Design review of an antibody Fv against a DUF1508 protein

The target is a DUF1508 domain-containing protein from Pseudomonadota, or possibly one domain of it. Its binding site spans several strands and neighbouring loops.

Target sequence: MKEGTYLYDGEIECDIRIVRSQIRWGTGDDGDEPRVRCDVEKDTFYVQYGSTSERGIFNAESDGFESLEEALTQVARTTIGPTICWA

Starting Fv: VH: EVQLVESGGGLVQPGGSLRLSCAASGFTSSNRPMHWVRQAPGKGLEWVAGIDVLLGLTYYADSVKGRFTISADTSKNTAYLQMNSLRAEDTAVYYCARANIRNPYLLAYWGQGTLVTVSS VL: DIQMTQSPSSLSASVGDRVTITCRASQDIYNYLAWYQQKPGKAPKLLISWADRLESGVPSRFSGSGSGTDFTLTISSLQPEDFATYYCQQTYTTPVTFGQGTKVEIK

Modelled complex:
Amino acid sequence: MKEGTYLYDGEIECDIRIVRSQIRWGTGDDGDEPRVRCDVEKDTFYVQYGSTSERGIFNAESDGFESLEEALTQVARTTIGPTICWA
Amino acid sequence: EVQLVESGGGLVQPGGSLRLSCAASGFTSSNRPMHWVRQAPGKGLEWVAGIDVLLGLTYYADSVKGRFTISADTSKNTAYLQMNSLRAEDTAVYYCARANIRNPYLLAYWGQGTLVTVSS
Amino acid sequence: DIQMTQSPSSLSASVGDRVTITCRASQDIYNYLAWYQQKPGKAPKLLISWADRLESGVPSRFSGSGSGTDFTLTISSLQPEDFATYYCQQTYTTPVTFGQGTKVEIK
């Protein structure tokens, strides 16, 4: 798990973290890319974004990435990317 | 005076497509999360989609995933909802709503709504 | 997903009555709750944010309370212009969800 902060709209300091999950989240049934699925056991990385009003709460999350490096690369390309300070 | 104005609603056959627009004016920032919320005749409010351009995130209700796409053009202060493969149950008034900086899901401002009717 | 359950679905009351509407979340949402008023043919209007913060321009007879899973909207003295449908909404996460609505009718 990687942790840090970012500035929302250049104004509000928020938490950010990248978490690893051994379960890739599906949408549940045959409709998950049109097929029945249980969650697949695979290392998946999610970027979680902290609340703009309360530190310690995470209320937004990216799609899953296949590696930490991919997650770091993609989050760096977002508007808030230049404001990230990793611990 | 802040204002949100929806457009693009109309009558369409099942399987058809429509593109809704939400033009924002009077706001000092174009970076706030934008949402679409619909209301079928005589029914309650149902959230449809949201976009946070600063985080690069889009969100969809399960009922519209794969059929609807939310987007924004911050240079025009406009959000869009592309609706494909429309069904009768998509018939509703569609509102756009704008969040504030402290809560991306708090719908502080609403447009007047635009009616979408899906009928053969 | 967070389910929001409002009660009652409708009520009738007289001008001057105290009206109470409840909203229950299926999980802890702290104080991440909003209340909206919608009059026929109009867009919803934000009344209360953060469970108990009255929005600018909203009459002081409206108030909100609660935290966690149980929330209440109160109208201390019902006025004729308060005829409307009221919705709660969790402002905590996606998918964004609303209560089913409470229609308030004036006797």

Numbering runs sequentially along each chain and follows no antibody scheme. The target's strands present Tyr6, Tyr8, Ile12, Tyr49 and Asn59, while its loops supply Asp9, Ser51 through Glu54, Ile57, Thr79 and Ile80. All structures and effects on binding here are computational predictions, and none has been measured. Each design is compared with its parent, the best design up to that point.

The first design combines heavy-chain Arg32Lys, Leu57Tyr and Ile101Trp. In the starting Fv, the arginine forms a salt bridge with target Asp9, the leucine rests on target Tyr49 and Ser62, and the isoleucine lies against target Tyr8 and Ile12. The predicted effect is strongly negative. No reliable binding pose emerges, so contacts cannot explain the loss, though the larger rings may crowd the interface.

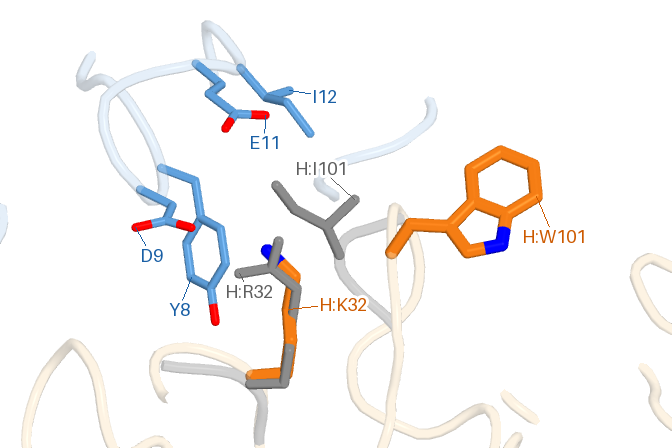
Heavy-chain Ile101Trp and Arg32Lys are overlaid on the parent's pose near target Tyr8, Asp9 and Ile12, with old side chains gray, new ones orange and target residues blue. Here and below, any dashes link polar atoms that lie close in one sampled model; the description keeps to bonds found in a majority of the models.

Heavy-chain Ile101Arg and Arg102Ser alter adjacent CDR-H3 residues, both of which touch target Ile12 and hydrogen-bond to target Thr52. The pair is predicted to weaken binding. The new arginine makes a salt bridge with target Glu11 and the serine's backbone bonds to target Thr52 and Ser53, but neither covers target Tyr8 or Ile12. The charge pair probably does not repay the lost nonpolar contact.

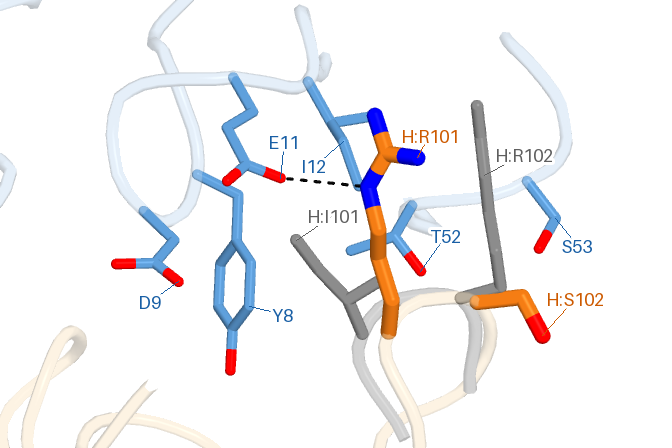
Heavy-chain Ile101Arg and Arg102Ser are shown with target Tyr8, Glu11, Ile12, Thr52 and Ser53.

Next come heavy-chain Pro33Tyr, Asp52Trp and Tyr59Glu. The aspartate, in CDR-H2, hydrogen-bonds to target Tyr8, while the proline and tyrosine only graze target Tyr8 and Ala60, respectively. The modelled interface deteriorates sharply. The Fv adopts a different pose, with the tryptophan on target Tyr49 and Thr78 and the other new residues bonding to target Thr79. The original arrangement may be unable to accommodate the added bulk.

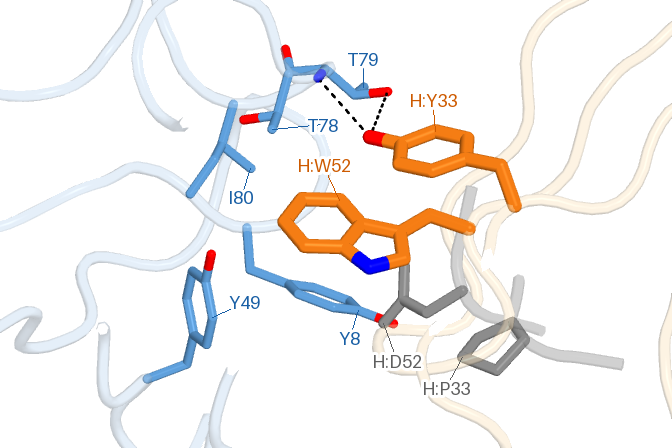
Heavy-chain Asp52Trp and Pro33Tyr appear with target Tyr8, Tyr49, Thr78 and Thr79.

Heavy-chain Ile101Leu is paired with light-chain Tyr30Arg, changing the isoleucine over target Tyr8 and Ile12 and a CDR-L1 tyrosine against target Ile57. This is predicted to boost binding, and the design becomes the parent. The leucine preserves the isoleucine's contacts, and the arginine keeps target Ile57 while adding a salt bridge to target Glu54. Light-chain Tyr32 loses its hydrogen bond to target Ser51. Adding a charge pair without sacrificing packing plausibly explains the gain, although neither change is tested alone.

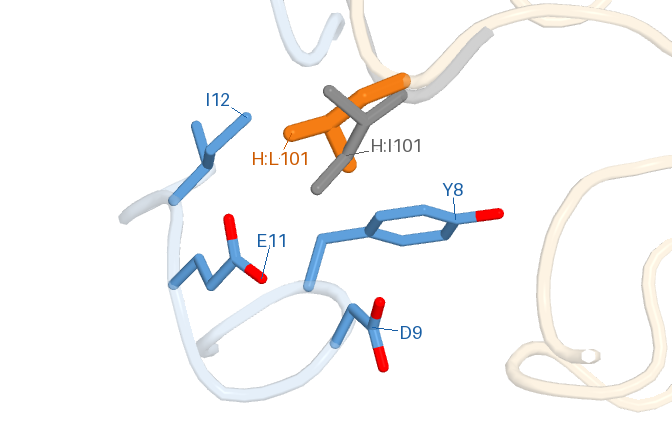
Heavy-chain Ile101Leu is shown beside target Tyr8, Asp9, Glu11 and Ile12.

Heavy-chain Leu57Ile reshapes a CDR-H2 side chain that now touches target Tyr49, Glu61 and Ser62. Predicted binding is essentially unchanged, and the parent stays. Isoleucine retains only the contact with target Ser62, suggesting that the rest contribute little.

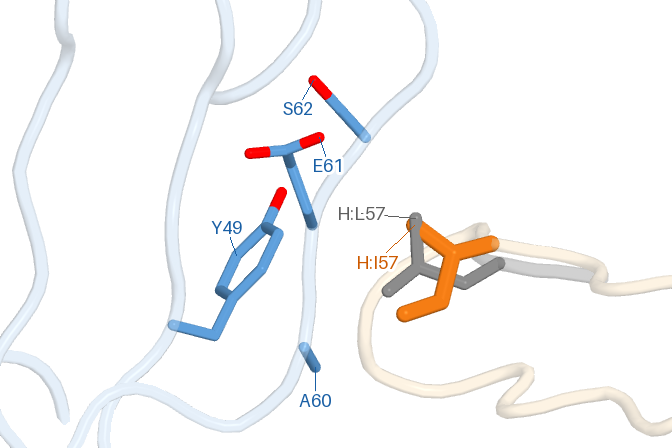
Heavy-chain Leu57Ile is drawn with target Tyr49, Glu61 and Ser62.

Another design makes heavy-chain Pro33Ser and Leu57Glu with the light-chain reversion Arg30Tyr. The proline skims target Tyr8, the leucine meets target Tyr49, Glu61 and Ser62, and the arginine pairs with target Glu54. Together they are predicted to diminish binding severely. The Fv cannot be placed with confidence, so any explanation is tentative, but removing a salt bridge and putting an acid near target Glu61 could both hurt.

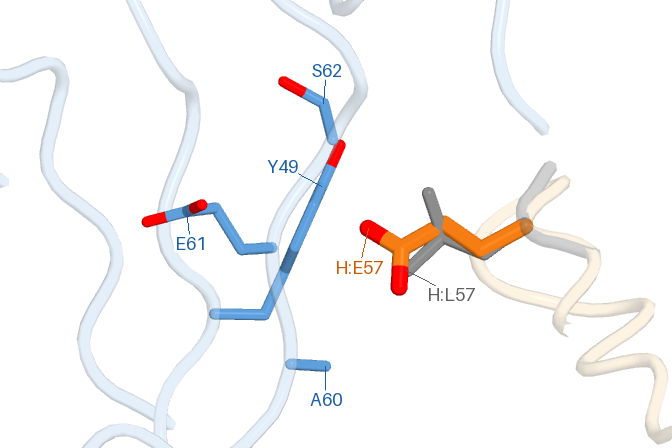
Heavy-chain Leu57Glu is overlaid on the parent's pose near target Tyr49, Glu61 and Ser62.

Heavy-chain Arg32Ala removes the CDR-H1 side chain that pairs with target Asp9. The predicted effect is neutral, and the change is not kept. Alanine makes no lasting contact, while heavy-chain Leu101 shifts from target Ile12 to Asp9. This salt bridge seems dispensable, perhaps because water competes well for both charges.

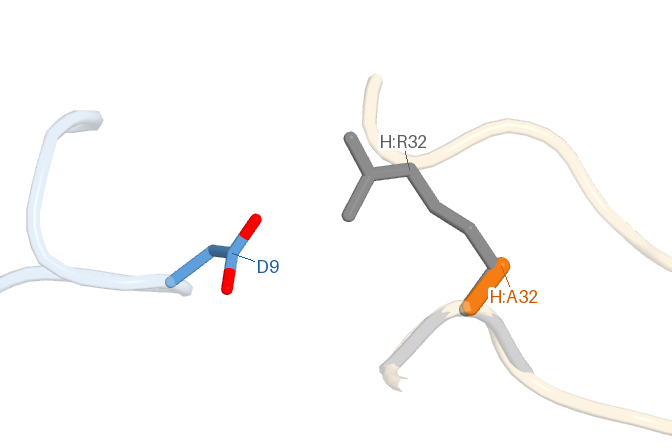
Heavy-chain Arg32Ala is shown with target Asp9.

Heavy-chain Pro104Lys comes with light-chain Asn31Ser and Tyr32Phe. The CDR-H3 proline hardly reaches target Asn59, the asparagine has no stable contact, and the tyrosine hydrogen-bonds to target Glu54. The modelled interface improves, and all three changes pass into the parent. The lysine lies along target Tyr8 and bonds to target Tyr6 and the Gly50 backbone, while nearby CDR-H3 backbone bonds to target Thr52 and Ser53 rearrange. The phenylalanine touches target Ser53, and the serine remains unengaged. The lysine is the likeliest contributor, but its effect is not isolated.

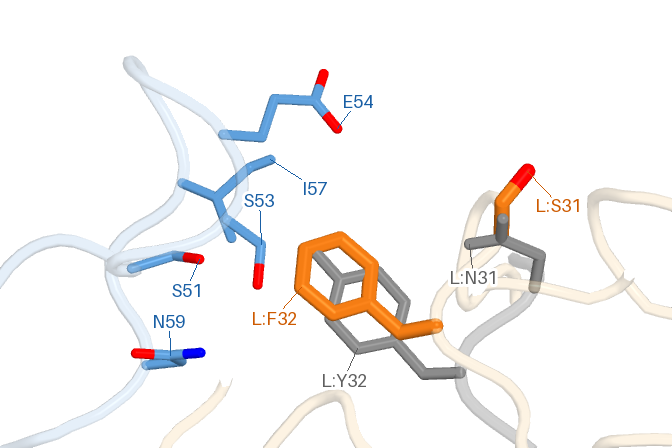
Light-chain Tyr32Phe and Asn31Ser appear with target Ser51, Ser53, Glu54 and Ile57.

Heavy-chain Leu54Tyr replaces a CDR-H2 leucine nestled among target Tyr8, Asp9 and Thr79. It is predicted to weaken binding greatly. The tyrosine keeps those contacts, reaches target Ile80 and bonds to the target Asp9 backbone, yet heavy-chain Lys104 loses its bonds to target Tyr6 and Gly50. The ring may shift how the Fv sits, so that local gains cost it elsewhere.

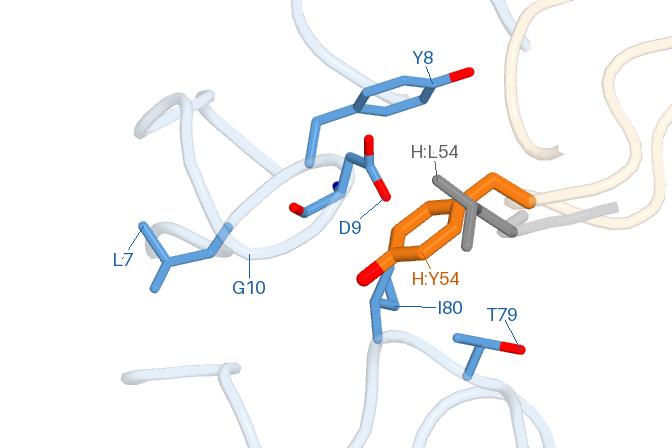
Heavy-chain Leu54Tyr is drawn among target Tyr8, Asp9, Thr79 and Ile80.

Light-chain Phe32Tyr returns a hydroxyl to the ring resting on target Ser53. The predicted effect is positive, making this the new parent. The tyrosine hydrogen-bonds to target Ser51 and Glu54 and lies against both as well as Ser53, although heavy-chain Lys104 loses its bond to target Tyr6. The hydroxyl appears to suit this polar loop, so the earlier gain probably came despite the phenylalanine.

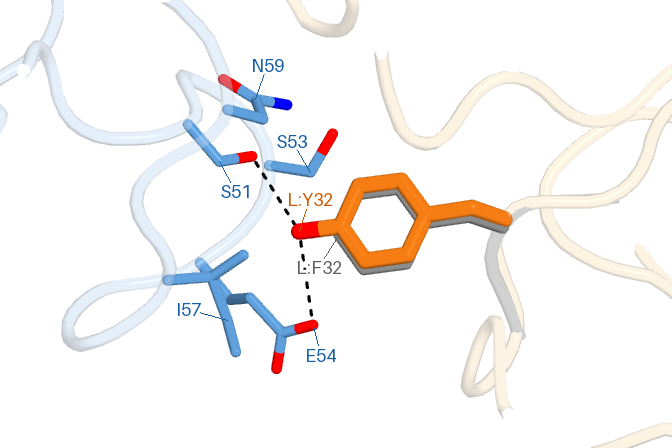
Light-chain Phe32Tyr is shown with target Ser51, Ser53 and Glu54.

Heavy-chain Arg32Pro and light-chain Thr93Arg replace the salt-bridge partner of target Asp9 and a CDR-L3 threonine at the edge of target Asn59. Predicted binding holds level, and neither is adopted. The proline has no steady contact, heavy-chain Ser29 loses its bond to target Asp9, and the new arginine only brushes target Phe58 and Asn59. Polar contacts with target Asp9 again look optional.

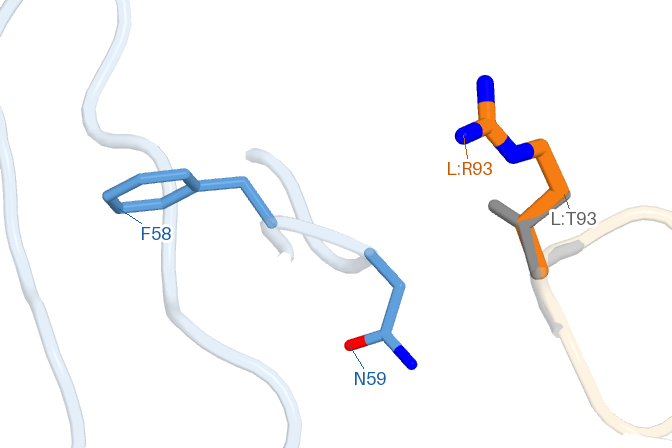
Light-chain Thr93Arg appears near target Phe58 and Asn59.

The following design carries heavy-chain Leu55Trp, Lys104Met and Tyr105Met. The leucine sits among target Tyr6, Tyr8, Tyr49 and Ile80, while the lysine and tyrosine bond to the target backbone at Gly50 and Asn59, respectively. The modelled interface deteriorates markedly. Tryptophan stays on much the same patch and bonds to target Tyr6, but both methionines scarcely meet the target. Lost CDR-H3 anchoring is a likely cause, though the tryptophan's bulk may contribute.

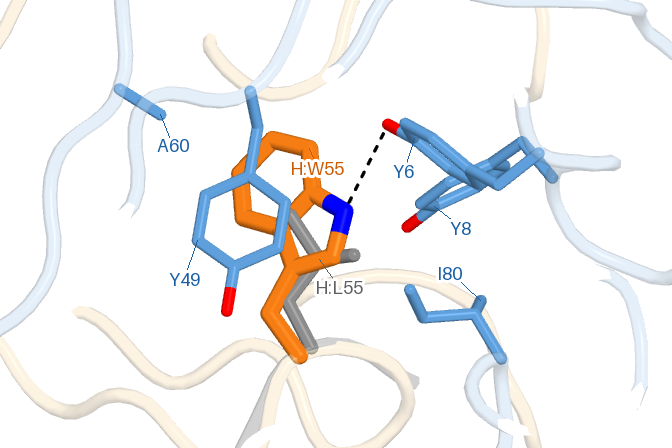
Heavy-chain Leu55Trp is drawn with target Tyr6, Tyr8, Tyr49, Ala60 and Ile80.

Heavy-chain Asn31Asp and Asn103Asp put acids in place of amides that hydrogen-bond to target Asp9 and Ser53, respectively. There is little predicted effect, and the parent stands. Both bonds disappear, but heavy-chain Asp103 keeps its backbone bond to target Thr52, and heavy-chain Lys104 regains target Tyr6. The lost bonds may be minor, or offset by that gain.

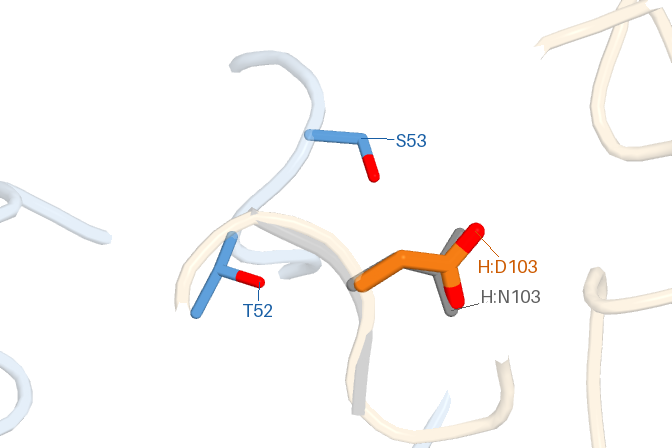
Heavy-chain Asn103Asp is shown beside target Thr52 and Ser53.

Heavy-chain Leu54Phe and light-chain Tyr32His alter the leucine against target Tyr8, Asp9 and Thr79 and the tyrosine bonded to target Ser51 and Glu54. The combination is predicted to diminish binding greatly. Phenylalanine touches the same residues as leucine, while histidine keeps only the bond to target Glu54. Either could be responsible, but the result fits the earlier sign that heavy-chain position 54 tolerates rings poorly.

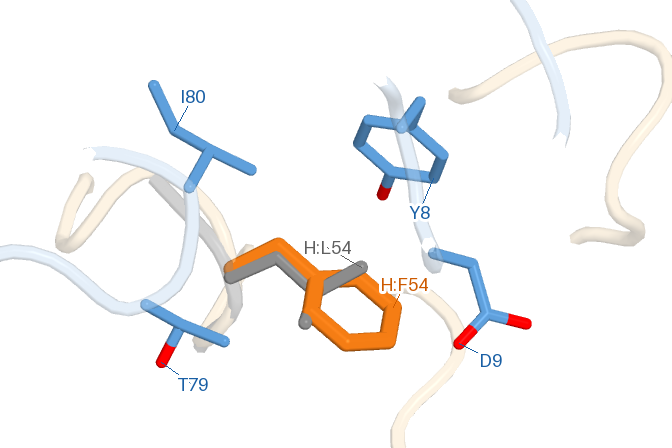
Heavy-chain Leu54Phe appears with target Tyr8, Asp9, Thr79 and Ile80.

Heavy-chain Arg32Ala, Asn103Asp and Lys104Asp change the residues bonded to target Asp9, Ser53 and Gly50, respectively. The modelled interface fares about as well as before, so the parent is retained. The alanine and heavy-chain Asp103 largely disengage, but heavy-chain Asp104 hydrogen-bonds to target Ser51, Thr52, Ser53 and Asn59. This network may compensate, implying that the position need not carry a positive charge.

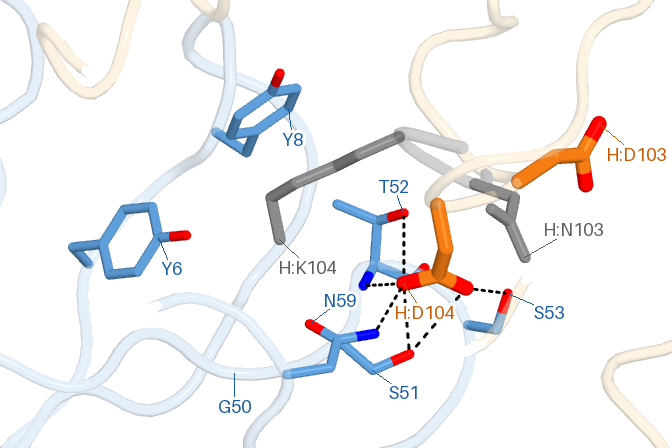
Heavy-chain Lys104Asp and Asn103Asp are drawn with target Tyr8, Gly50, Ser51, Thr52, Ser53 and Asn59.

Heavy-chain Val53Ser swaps a CDR-H2 valine in faint contact with target Thr79. Binding is predicted to stay about the same, and valine is kept. Serine is equally peripheral, which probably explains the indifference.

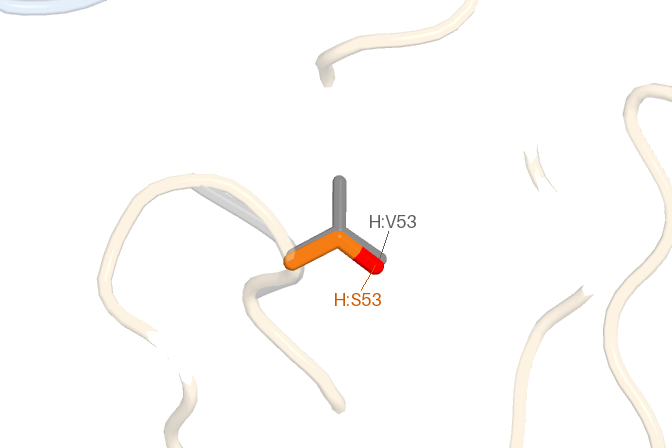
Heavy-chain Val53Ser is shown with no target residue close enough to draw.

Heavy-chain Asn31Asp and Tyr105Pro replace the asparagine bonded to target Asp9 and the tyrosine that lies on target Asn59 and bonds to its backbone. The predicted effect is heavily negative, with no dependable pose to inspect. Because the same aspartate is tolerated in an earlier design, suspicion falls on the proline, which removes the ring and may distort CDR-H3.

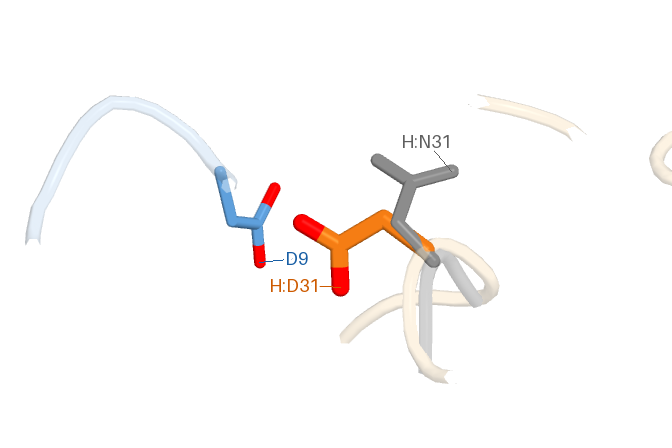
Heavy-chain Asn31Asp is overlaid on the parent's pose near target Asp9.

The best design overall is the one produced by restoring light-chain Tyr32. It differs from the start by heavy-chain Ile101Leu and Pro104Lys and light-chain Tyr30Arg and Asn31Ser. Together these are predicted to strengthen binding greatly, and the interface is modelled with confidence.

Final Fv: VH: EVQLVESGGGLVQPGGSLRLSCAASGFTSSNRPMHWVRQAPGKGLEWVAGIDVLLGLTYYADSVKGRFTISADTSKNTAYLQMNSLRAEDTAVYYCARANLRNKYLLAYWGQGTLVTVSS VL: DIQMTQSPSSLSASVGDRVTITCRASQDIRSYLAWYQQKPGKAPKLLISWADRLESGVPSRFSGSGSGTDFTLTISSLQPEDFATYYCQQTYTTPVTFGQGTKVEIK

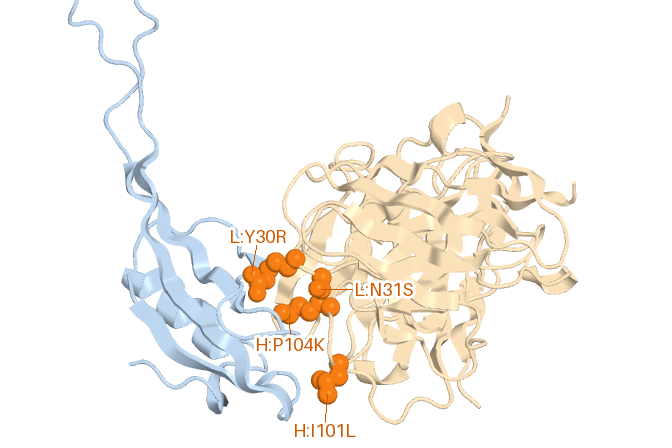
The final complex has the target in pale blue and the Fv in pale orange, with side chains that differ from the start as orange spheres.

The predictions favor a binder that covers the patch around target Tyr8 with medium-sized aliphatic side chains, here heavy-chain Leu54, Leu55 and Leu101, while heavy-chain Asp52 supplies a hydrogen bond. Along target Gly50 to Glu54 and at Asn59, they favor hydrogen-bonding partners: the CDR-H3 backbone, heavy-chain Tyr105, light-chain Tyr32, and lysine or possibly aspartate at heavy-chain position 104. Light-chain Arg30 appears to suit target Glu54 and Ile57 by offering both charge and packing. Single changes give the clearest support for heavy-chain Leu54 and light-chain Tyr32, while the other preferences rest on combinations.

Heavy-chain positions 31, 32, 53 and 103 and light-chain position 93 look permissive, and heavy-chain position 57 accepts leucine or isoleucine. The predictions argue against rings at heavy-chain position 54. Less directly, they disfavor heavy-chain tryptophan at 52, tyrosine or glutamate at 57, tryptophan or arginine at 101, and loss of Tyr105. Added contacts are predicted to help mainly when the packing around target Tyr8 and the CDR-H3 anchoring survive.